The binder covers a surface of the Lachancea protein LALA0S01e03356g1_1 that is built mostly from beta strands and bordered by loops. Leucines, valines and tyrosines lie across it, interspersed with serines and threonines. The binder is an 89-residue minibinder that meets this surface with an N-terminal loop and its first two helices.

Target sequence: MVKTVQRTIENPLGSPIHVLLAQPESDVNTSKSPISMVISTAANPANQSLLCYVYAVPTSTDVLSTVLTDTTDDTVRETAVRISKLCAKKSGKPFYLTIASDGGPNKMNVDQLLLCKECVSLIDKE

Starting binder sequence: SNNYPNGPIIKIDLSKFYKLHDKFVKLAKKTDDPELVEFYLWGVQGLVMLLQIMIQYSSEEDAKEYKKKYKKYEKIAKKLEKKLKKLRS

In silico complex, binder last:
Amino acid sequence: MVKTVQRTIENPLGSPIHVLLAQPESDVNTSKSPISMVISTAANPANQSLLCYVYAVPTSTDVLSTVLTDTTDDTVRETAVRISKLCAKKSGKPFYLTIASDGGPNKMNVDQLLLCKECVSLIDKE
Amino acid sequence: SNNYPNGPIIKIDLSKFYKLHDKFVKLAKKTDDPELVEFYLWGVQGLVMLLQIMIQYSSEEDAKEYKKKYKKYEKIAKKLEKKLKKLRS
Repeated sequence: MVKTVQRTIENPLGSPIHVLLAQPESDVNTSKSPISMVISTAANPANQSLLCYVYAVPTSTDVLSTVLTDTTDDTVRETAVRISKLCAKKSGKPFYLTIASDGGPNKMNVDQLLLCKECVSLIDKE
Repeated sequence: SNNYPNGPIIKIDLSKFYKLHDKFVKLAKKTDDPELVEFYLWGVQGLVMLLQIMIQYSSEEDAKEYKKKYKKYEKIAKKLEKKLKKLRS
């Protein structure tokens, strides 16, 4: 069984941001069960392009991450890696982050600190 | 924000994402290294979870396609789990 959580974040630097989370329900949850999060812009929600996909895995001493689909926007990539590592560390579970947007020249103009804080707040602590 | 009582309706073009994970599946079938099989399997499981998000937060029409992909990759993930168990037994 999977539960989903949705939050829409007011973004002072651009359009609101949707954060969507899926995780196994706590009754069937294990330490290795993955969590998936989607971040997308609220503008043009029916026309979203994939910007970045990050896979983060917690270890006993650290969090390892890799970018599976990359963007030319270094700011988006850096933010995605930061969110993914923090969420994997907090949950103790593999964490998958998908970032999508409506594809303009500034593909996602977002308050990075706010986004990171809001995303981490949705994650249950290990 | 407040206009989304049942959550937003979103459409994301996942075509490149499917191509990437089909490569993961191909690589997972070719190797007998259990650590690599596990890495590719976890990637496929991540896609399965993403598709559950998309099924819930998409139009009924778009959800039909996401459900087809979900069933495809869920089957593949189960086959890779069996392979991983054999490699570690």

Every structure here, and every gain, loss or tie in binding, is a computational estimate rather than a measurement. Each design is made from, and compared with, the best one so far, called the baseline.

## Design 1: Phe17Tyr

Q: Binder Phe17, in helix 1, rests against target Leu50 and Tyr53. What does Phe17Tyr do to predicted binding?

A: It has no appreciable effect, and the starting design remains the baseline. Tyrosine keeps both contacts and adds a hydrogen bond to target Thr98. That bond may only repay the cost of taking the hydroxyl out of water.

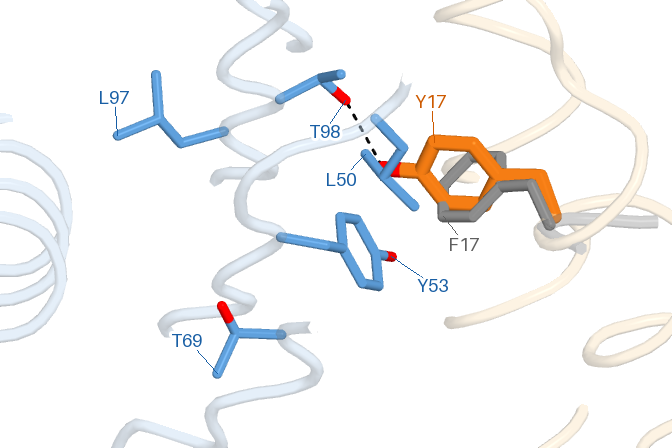
Phe17Tyr, with the old side chain in gray, the new one in orange, and target residues including Leu50, Tyr53 and Thr98 in blue. Only one of the repeated predictions is pictured each time, with dashes for its possible hydrogen bonds; the text counts only contacts that most of the models share.

## Design 2: Ile53Phe

Q: Binder Ile53, in helix 2, nestles among target Leu20, Leu21, Ala22, Ser36 and Val38. Should we expect Ile53Phe to leave binding intact, or change it?

A: Change it, much for the worse in the prediction, so it is dropped. Of those five partners, phenylalanine keeps only target Leu20, and the binder's loop also loses contacts. The rigid ring is probably too large for this niche.

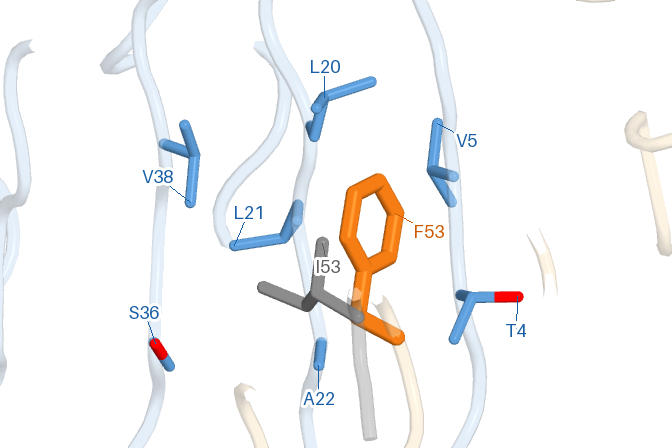
Ile53Phe beside target Leu20, Leu21, Ala22, Ser36 and Val38.

## Design 3: Gly43His

Q: Binder Gly43, in helix 2, only grazes target Tyr53 and Tyr96. Can the Gly43His variant out-bind the baseline?

A: Yes, it is predicted to, and it becomes the baseline. Histidine lies against target Tyr55 and Tyr96 and hydrogen-bonds to the latter through both backbone and side chain. Helix 1 gives up some contact, but filling the space beside two tyrosines with a ring likely outweighs that.

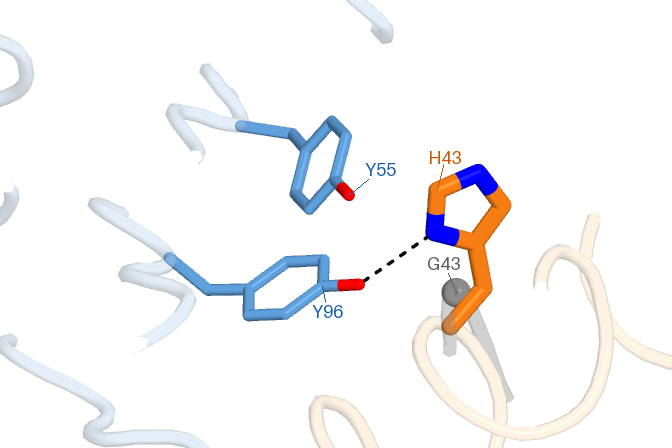
Gly43His beside target Tyr55 and Tyr96.

## Design 4: Leu50Asn

Q: Binder Leu50, in helix 2, has only marginal contact with target Ser36, Val38 and Thr98. Is the Leu50Asn variant likely to gain or lose affinity?

A: Likely neither; predicted affinity holds, and the baseline stays. Asparagine forms a hydrogen bond to target Thr98, which perhaps just offsets the cost of burying a polar amide.

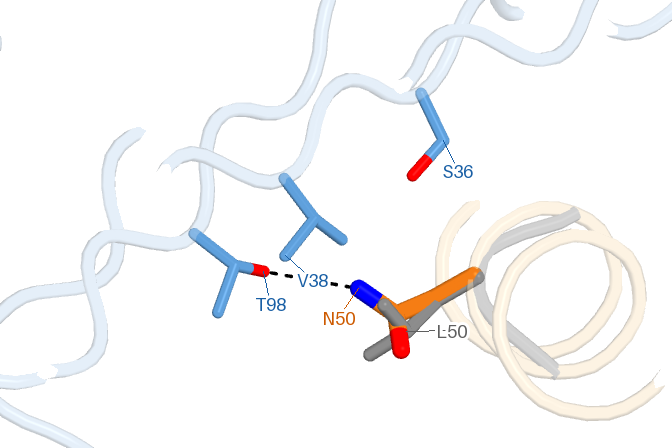
Leu50Asn near target Ser36, Val38 and Thr98.

## Design 5: Glu38Asp

Q: Binder Glu38, in helix 2, has no lasting contact with the target. With Glu38Asp, would the complex be more or less stable?

A: About equally stable in the model, so Glu38 stays. The shorter acid finds no steady partner either. Binder His43 loses its hydrogen bonds to target Tyr96 while reaching target Leu68, a hint that those bonds are dispensable.

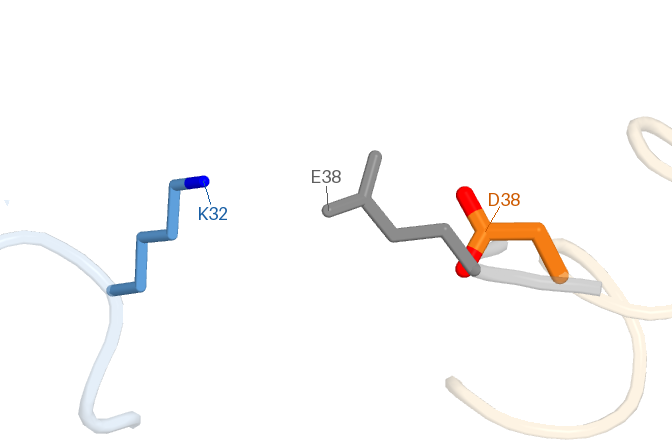
Glu38Asp with target Lys32.

## Design 6: Tyr4Arg, Phe17Trp, Phe39Ile

Q: Binder Tyr4, in the loop, touches target Thr8 and His18; binder Phe17 meets target Leu50 and Tyr53; and binder Phe39, in helix 2, leans on target Tyr55. Do Tyr4Arg, Phe17Trp and Phe39Ile together do anything to binding?

A: Not really; the set is predicted to be neutral and is not kept. Tryptophan extends its reach to target Thr69, while arginine has no steady partner and isoleucine only brushes target Tyr55 and Tyr96. Gains and losses may cancel, or each may matter little.

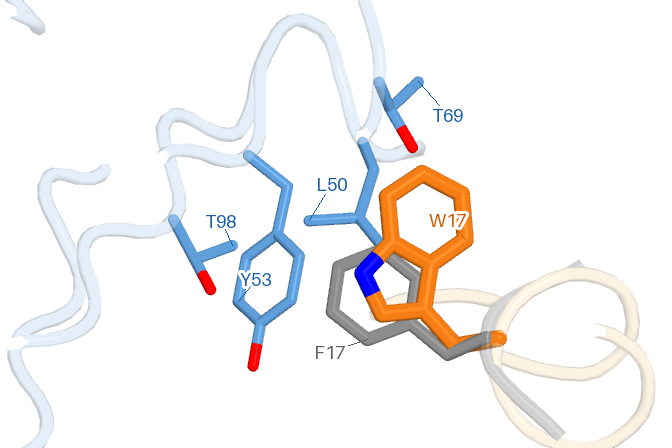
Phe17Trp among target Leu50, Tyr53, Thr69 and Thr98.

## Design 7: His43Phe

Q: Binder His43 sits against target Tyr55 and Tyr96, hydrogen-bonding to the latter. How does His43Phe affect predicted binding?

A: It makes no real difference, and histidine stays. Phenylalanine contacts target Tyr55 and Leu68 with no hydrogen bonds. The tie suggests that a flat ring matters more here than polar atoms do.

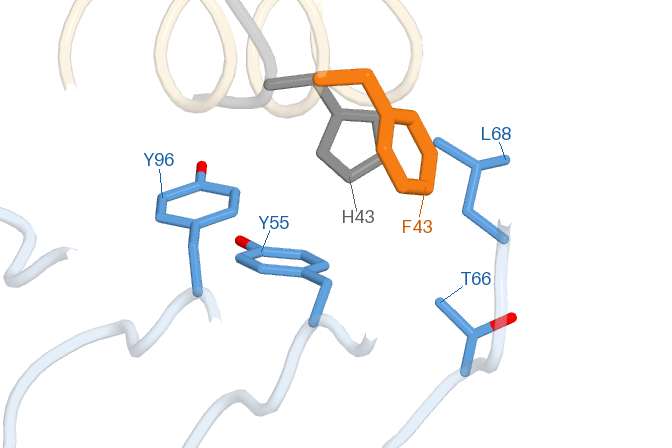
His43Phe beside target Tyr55, Leu68 and Tyr96.

## Design 8: Phe39Tyr, His43Asp, Met49Glu

Q: Along binder helix 2, Phe39 touches target Tyr55, His43 engages target Tyr55 and Tyr96, and Met49 lies over target Val2, Ala22, Gln23 and Pro34. Should we expect Phe39Tyr, His43Asp and Met49Glu to leave binding intact?

A: No, predicted binding changes for the worse, and the set is dropped. Tyrosine still meets target Tyr55, but aspartate retains only the backbone bond to target Tyr96. Glutamate touches target Pro34 and hydrogen-bonds to the backbone of target Ile35 and Ser36. Losing a ring and partly burying two charges are plausible costs, though this design cannot separate them.

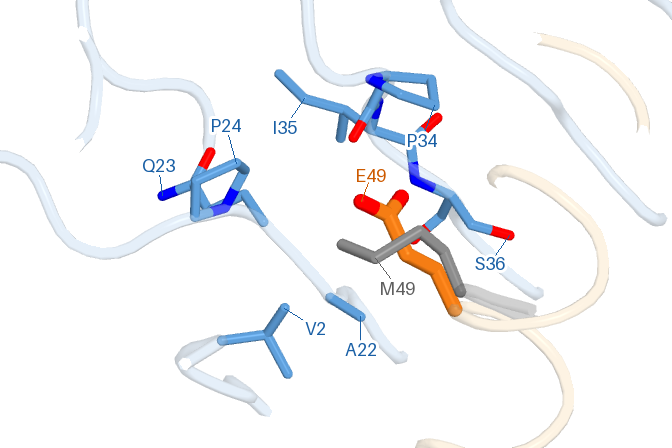
Met49Glu near target Val2, Ala22, Pro34, Ile35 and Ser36.

## Design 9: Lys11Ala, Ile12Arg, Met49Glu

Q: In the binder's loop, Lys11 pairs backbone to backbone with target Pro45 and Gln48 and touches target Ala46, while Ile12 rests on target Ala100. Binder Met49 covers the patch around target Ala22 and Pro34. Can a variant with Lys11Ala, Ile12Arg and Met49Glu out-bind the baseline?

A: No, it is predicted to fall far short and is discarded. The binder cannot be placed reliably on the target, so there are no new contacts to explain the result. Putting charges at two nonpolar contact sites is one possible cause.

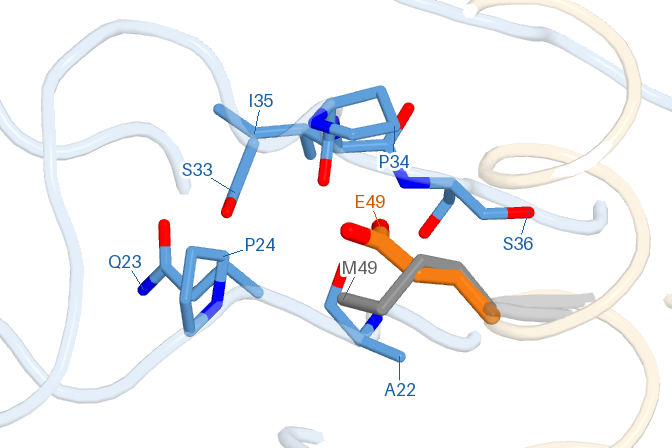
Met49Glu, with the variant laid onto the baseline's pose, near target Ala22, Pro34 and Ser36.

## Design 10: Pro8Ser, Trp42Ile, His43Met

Q: Binder Pro8, in the loop, contacts target Gln6, His18 and Leu20. Binder Trp42, in helix 2, touches target Val57 and bonds through its backbone to target Tyr96, and binder His43 engages target Tyr55 and Tyr96. Are Pro8Ser, Trp42Ile and His43Met likely to raise or lower affinity?

A: They lower predicted affinity, so the baseline stands. Serine leaves proline's partners and only skims target Pro45. Isoleucine keeps the backbone bond and meets target Tyr55 and Tyr96, while methionine meets target Tyr55 and Leu68. The lost proline contacts or the missing histidine ring could be responsible.

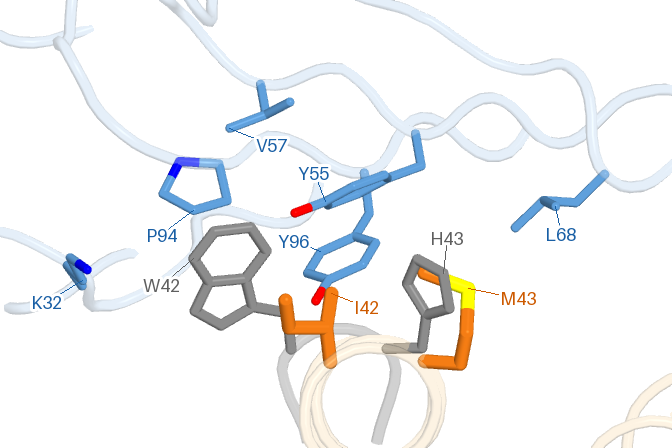
Trp42Ile and His43Met among target Tyr55, Val57, Leu68 and Tyr96.

## Design 11: Phe39Leu

Q: Binder Phe39 leans on target Tyr55. If Phe39Leu goes in, is the complex more or less stable?

A: More stable, as modelled, and this becomes the baseline. Leucine keeps the same contact, while binder Trp42 gains target Pro34 and binder Ile12 gains target Gln48. A smaller side chain that still reaches the tyrosine may let its neighbours settle more closely.

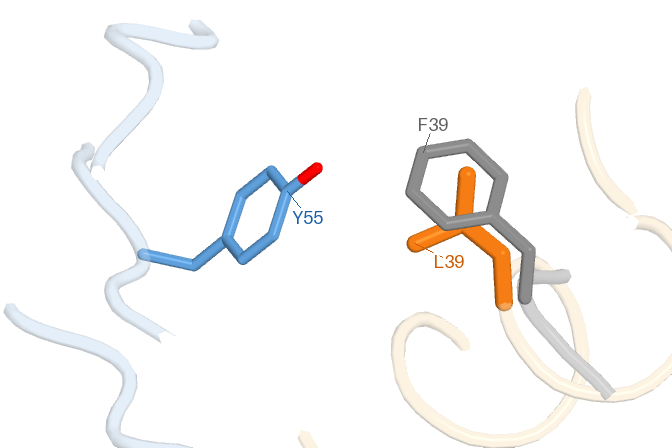
Phe39Leu beside target Tyr55.

## Design 12: Trp42Leu, Met49Asn, Gln56Asp

Q: On binder helix 2, Trp42 touches target Pro34, Val57 and Pro94, with a backbone bond to target Tyr96. Binder Met49 covers target Val2, Ala22, Gln23 and Pro24, and binder Gln56 touches and hydrogen-bonds to target Thr4. Do Trp42Leu, Met49Asn and Gln56Asp alter binding at all?

A: Yes, they strengthen predicted binding, and all three enter the baseline. Leucine keeps all of tryptophan's partners except target Val57, asparagine hydrogen-bonds to the backbone of target Pro34, and aspartate holds on to target Thr4. Binder Glu38 gains a salt bridge with target Lys32, and the backbone of binder Gly46 bonds to target Ser36. Shorter side chains may let the helix sit closer, but no single mutation can take the credit.

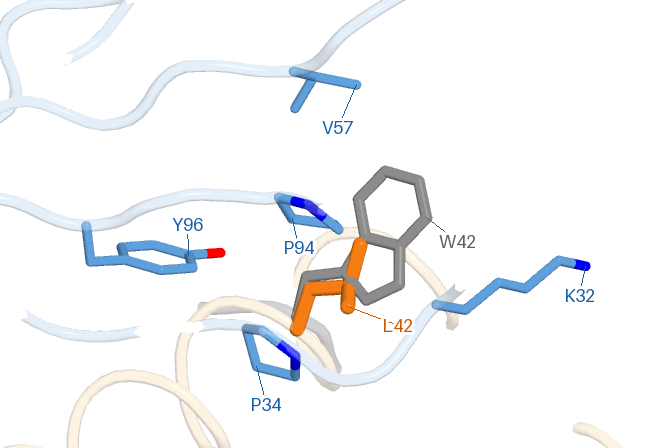
Trp42Leu among target Lys32, Pro34, Val57, Pro94 and Tyr96.

## Design 13: Asn49Glu

Q: Binder Asn49 hydrogen-bonds to the backbone of target Pro34. What does Asn49Glu mean for predicted binding?

A: It impairs it, and asparagine stays. Glutamate touches target Pro34 and bonds to the backbone of target Ser36, while binder Gly46 loses its bond to that serine. A carboxylate cannot donate a hydrogen bond as the amide can, and its charge is probably costly to bury here.

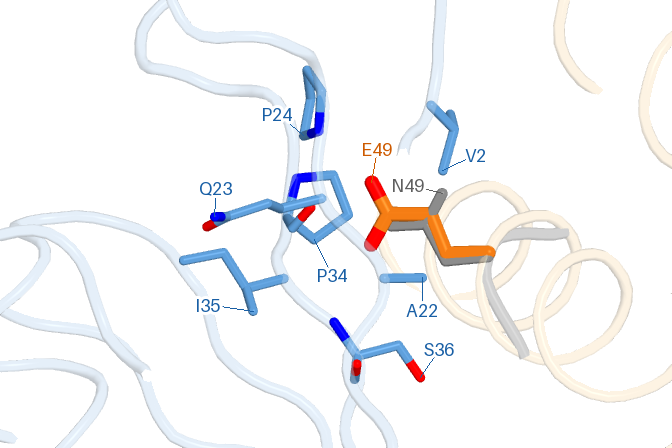
Asn49Glu near target Pro34, Ile35 and Ser36.

## Design 14: Leu20Ile, His21Arg, Tyr57Phe

Q: In binder helix 1, Leu20 grazes target Tyr53, Leu68 and Thr69, and His21 rests on target Tyr53. Binder Tyr57, in helix 2, meets target Gln6 and Leu20. Should we expect Leu20Ile, His21Arg and Tyr57Phe to preserve binding, or change it?

A: Change it, for the worse in the prediction, so none is kept. Phenylalanine retains tyrosine's partners, but isoleucine has no steady contact and arginine only brushes target Tyr53 and Leu68. A looser helix 1 is a plausible cause, though the lost hydroxyl cannot be ruled out.

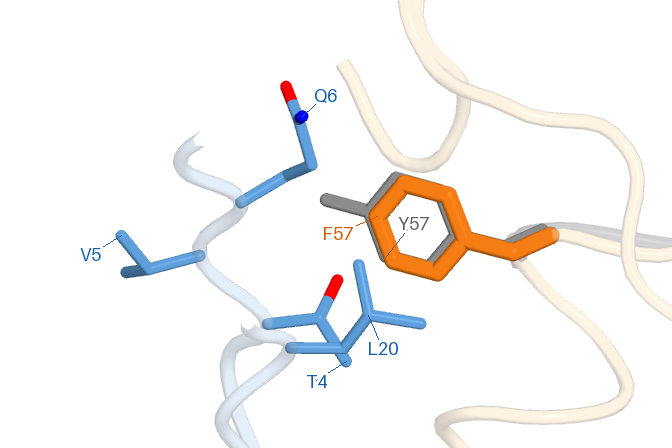
Tyr57Phe near target Thr4, Val5, Gln6 and Leu20.

## Design 15: His43Val

Q: Binder His43 still lies against target Tyr55 and Tyr96, with hydrogen bonds to the latter. Can the His43Val variant out-bind the baseline?

A: No, its predicted binding falls far short, and histidine stays. Only the backbone bond to target Tyr96 survives, and binder Leu42 loses target Pro34 and Pro94. Valine is probably too short to replace a ring, and its branching near the backbone suits helices poorly.

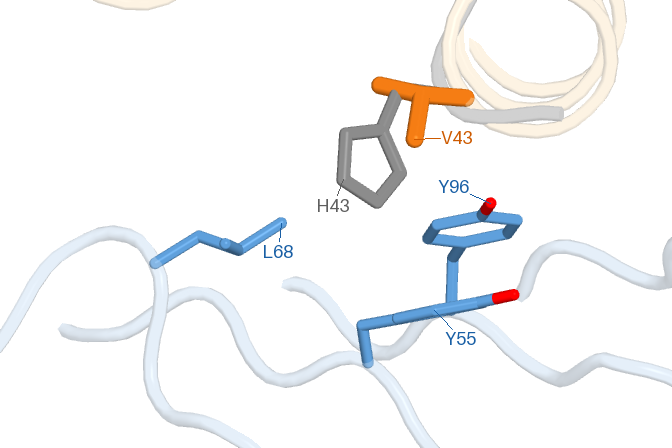
His43Val beside target Tyr55, Leu68 and Tyr96.

## Design 16: Ile53Val

Q: Binder Ile53 fits among target Leu20, Leu21, Ala22 and Val38. Is the Ile53Val variant likely to gain or lose affinity?

A: Likely neither; computed affinity holds, and the baseline is unchanged. Valine keeps target Leu20 and Ala22. Set beside Ile53Phe, this suggests that the niche tolerates a little empty space far better than extra bulk.

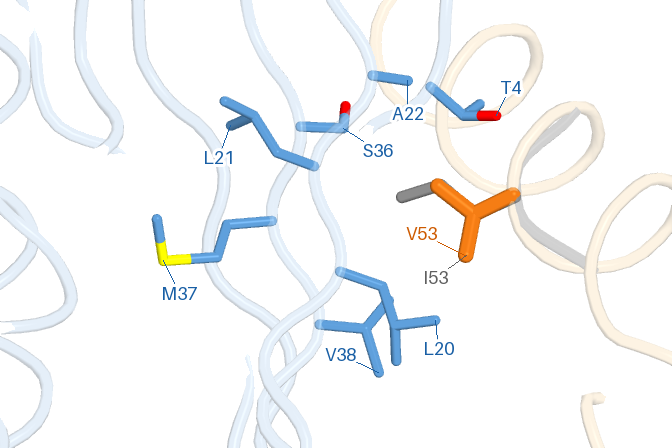
Ile53Val among target Leu20, Leu21, Ala22 and Val38.

## Design 17: Phe17Val

Q: Binder Phe17 now contacts target Leu50, Tyr53 and Thr98. Would Phe17Val make the complex more or less stable?

A: The modelled complex is about equally stable, and phenylalanine stays. Valine keeps target Leu50 and Tyr53. Binder Leu20 gains target Tyr53 and Leu68, and binder His21 hydrogen-bonds to that tyrosine, so neighbours may make up for the smaller side chain.

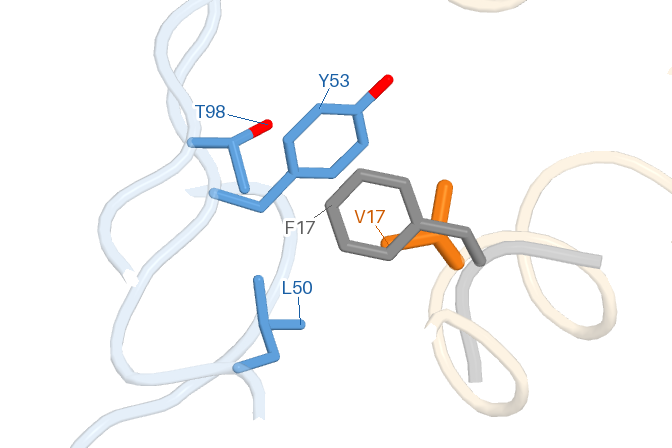
Phe17Val beside target Leu50, Tyr53 and Thr98.

## Design 18: Tyr4Asn

Q: Binder Tyr4, in the loop, touches target Thr8. Does Tyr4Asn do anything to binding at all?

A: Not really; it is predicted to be neutral and is not carried forward. Asparagine makes no lasting contact, which suggests that this peripheral position contributes little.

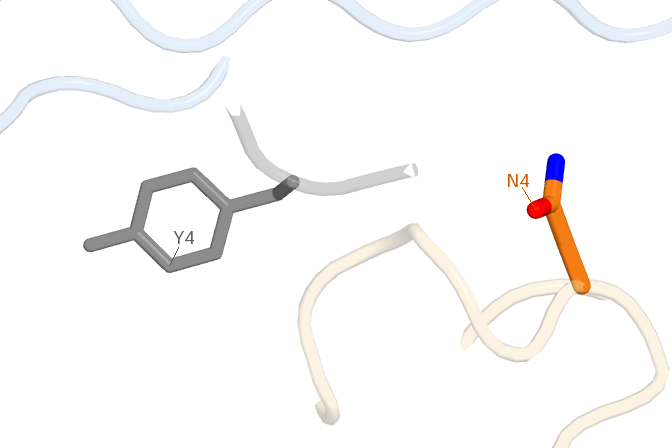
Tyr4Asn, with the old binder laid onto the new pose and no target residue close enough to be drawn.

## The best design and what the target wants

Design 12 is the best overall, with far better predicted binding than the start. It carries Phe39Leu, Trp42Leu, Gly43His, Met49Asn and Gln56Asp, all in helix 2.

Final binder sequence: SNNYPNGPIIKIDLSKFYKLHDKFVKLAKKTDDPELVELYLLHVQGLVNLLQIMIDYSSEEDAKEYKKKYKKYEKIAKKLEKKLKKLRS

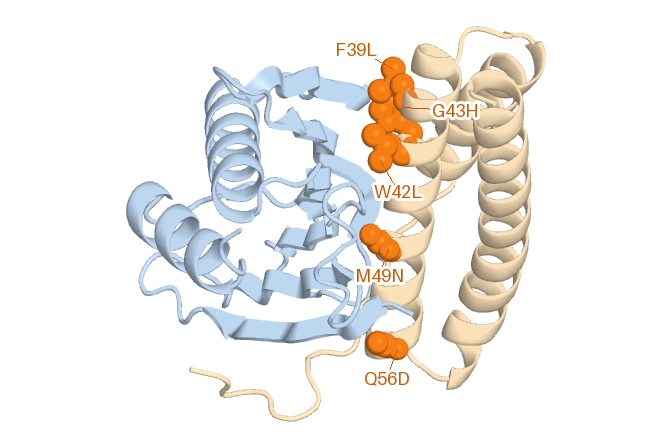
The whole final complex, with the target in pale blue, the binder in pale orange, and side chains that differ from the start as orange spheres.

The predictions favor a close fit along binder helix 2, above all at positions 43 and 53. Position 43 does best with a flat ring, histidine or phenylalanine, against target Tyr55. Position 53 suits a compact nonpolar side chain, isoleucine or valine, against target Leu20 and Ala22. Leucine is preferred to phenylalanine at binder position 39, and binder Leu42, Asn49 and Asp56 are favored as a group.

The binder's loop adds backbone hydrogen bonds from Lys11 and Asp13 and nonpolar contacts from Pro8, Ile10 and Ile12. These seem worth preserving, as do binder Leu20, His21 and Tyr57, although the evidence comes only from contacts and combined mutations. Binder position 17 accepts valine as well as aromatic rings, and positions 4, 38 and 50 tolerate the substitutions tried.

The predictions argue against glycine or valine at binder position 43, a bulky ring at 53, and glutamate at 49. They also give no reward for simply adding a hydrogen bond to target Thr98. On this surface, they favor matching each side chain's size and shape to the space available.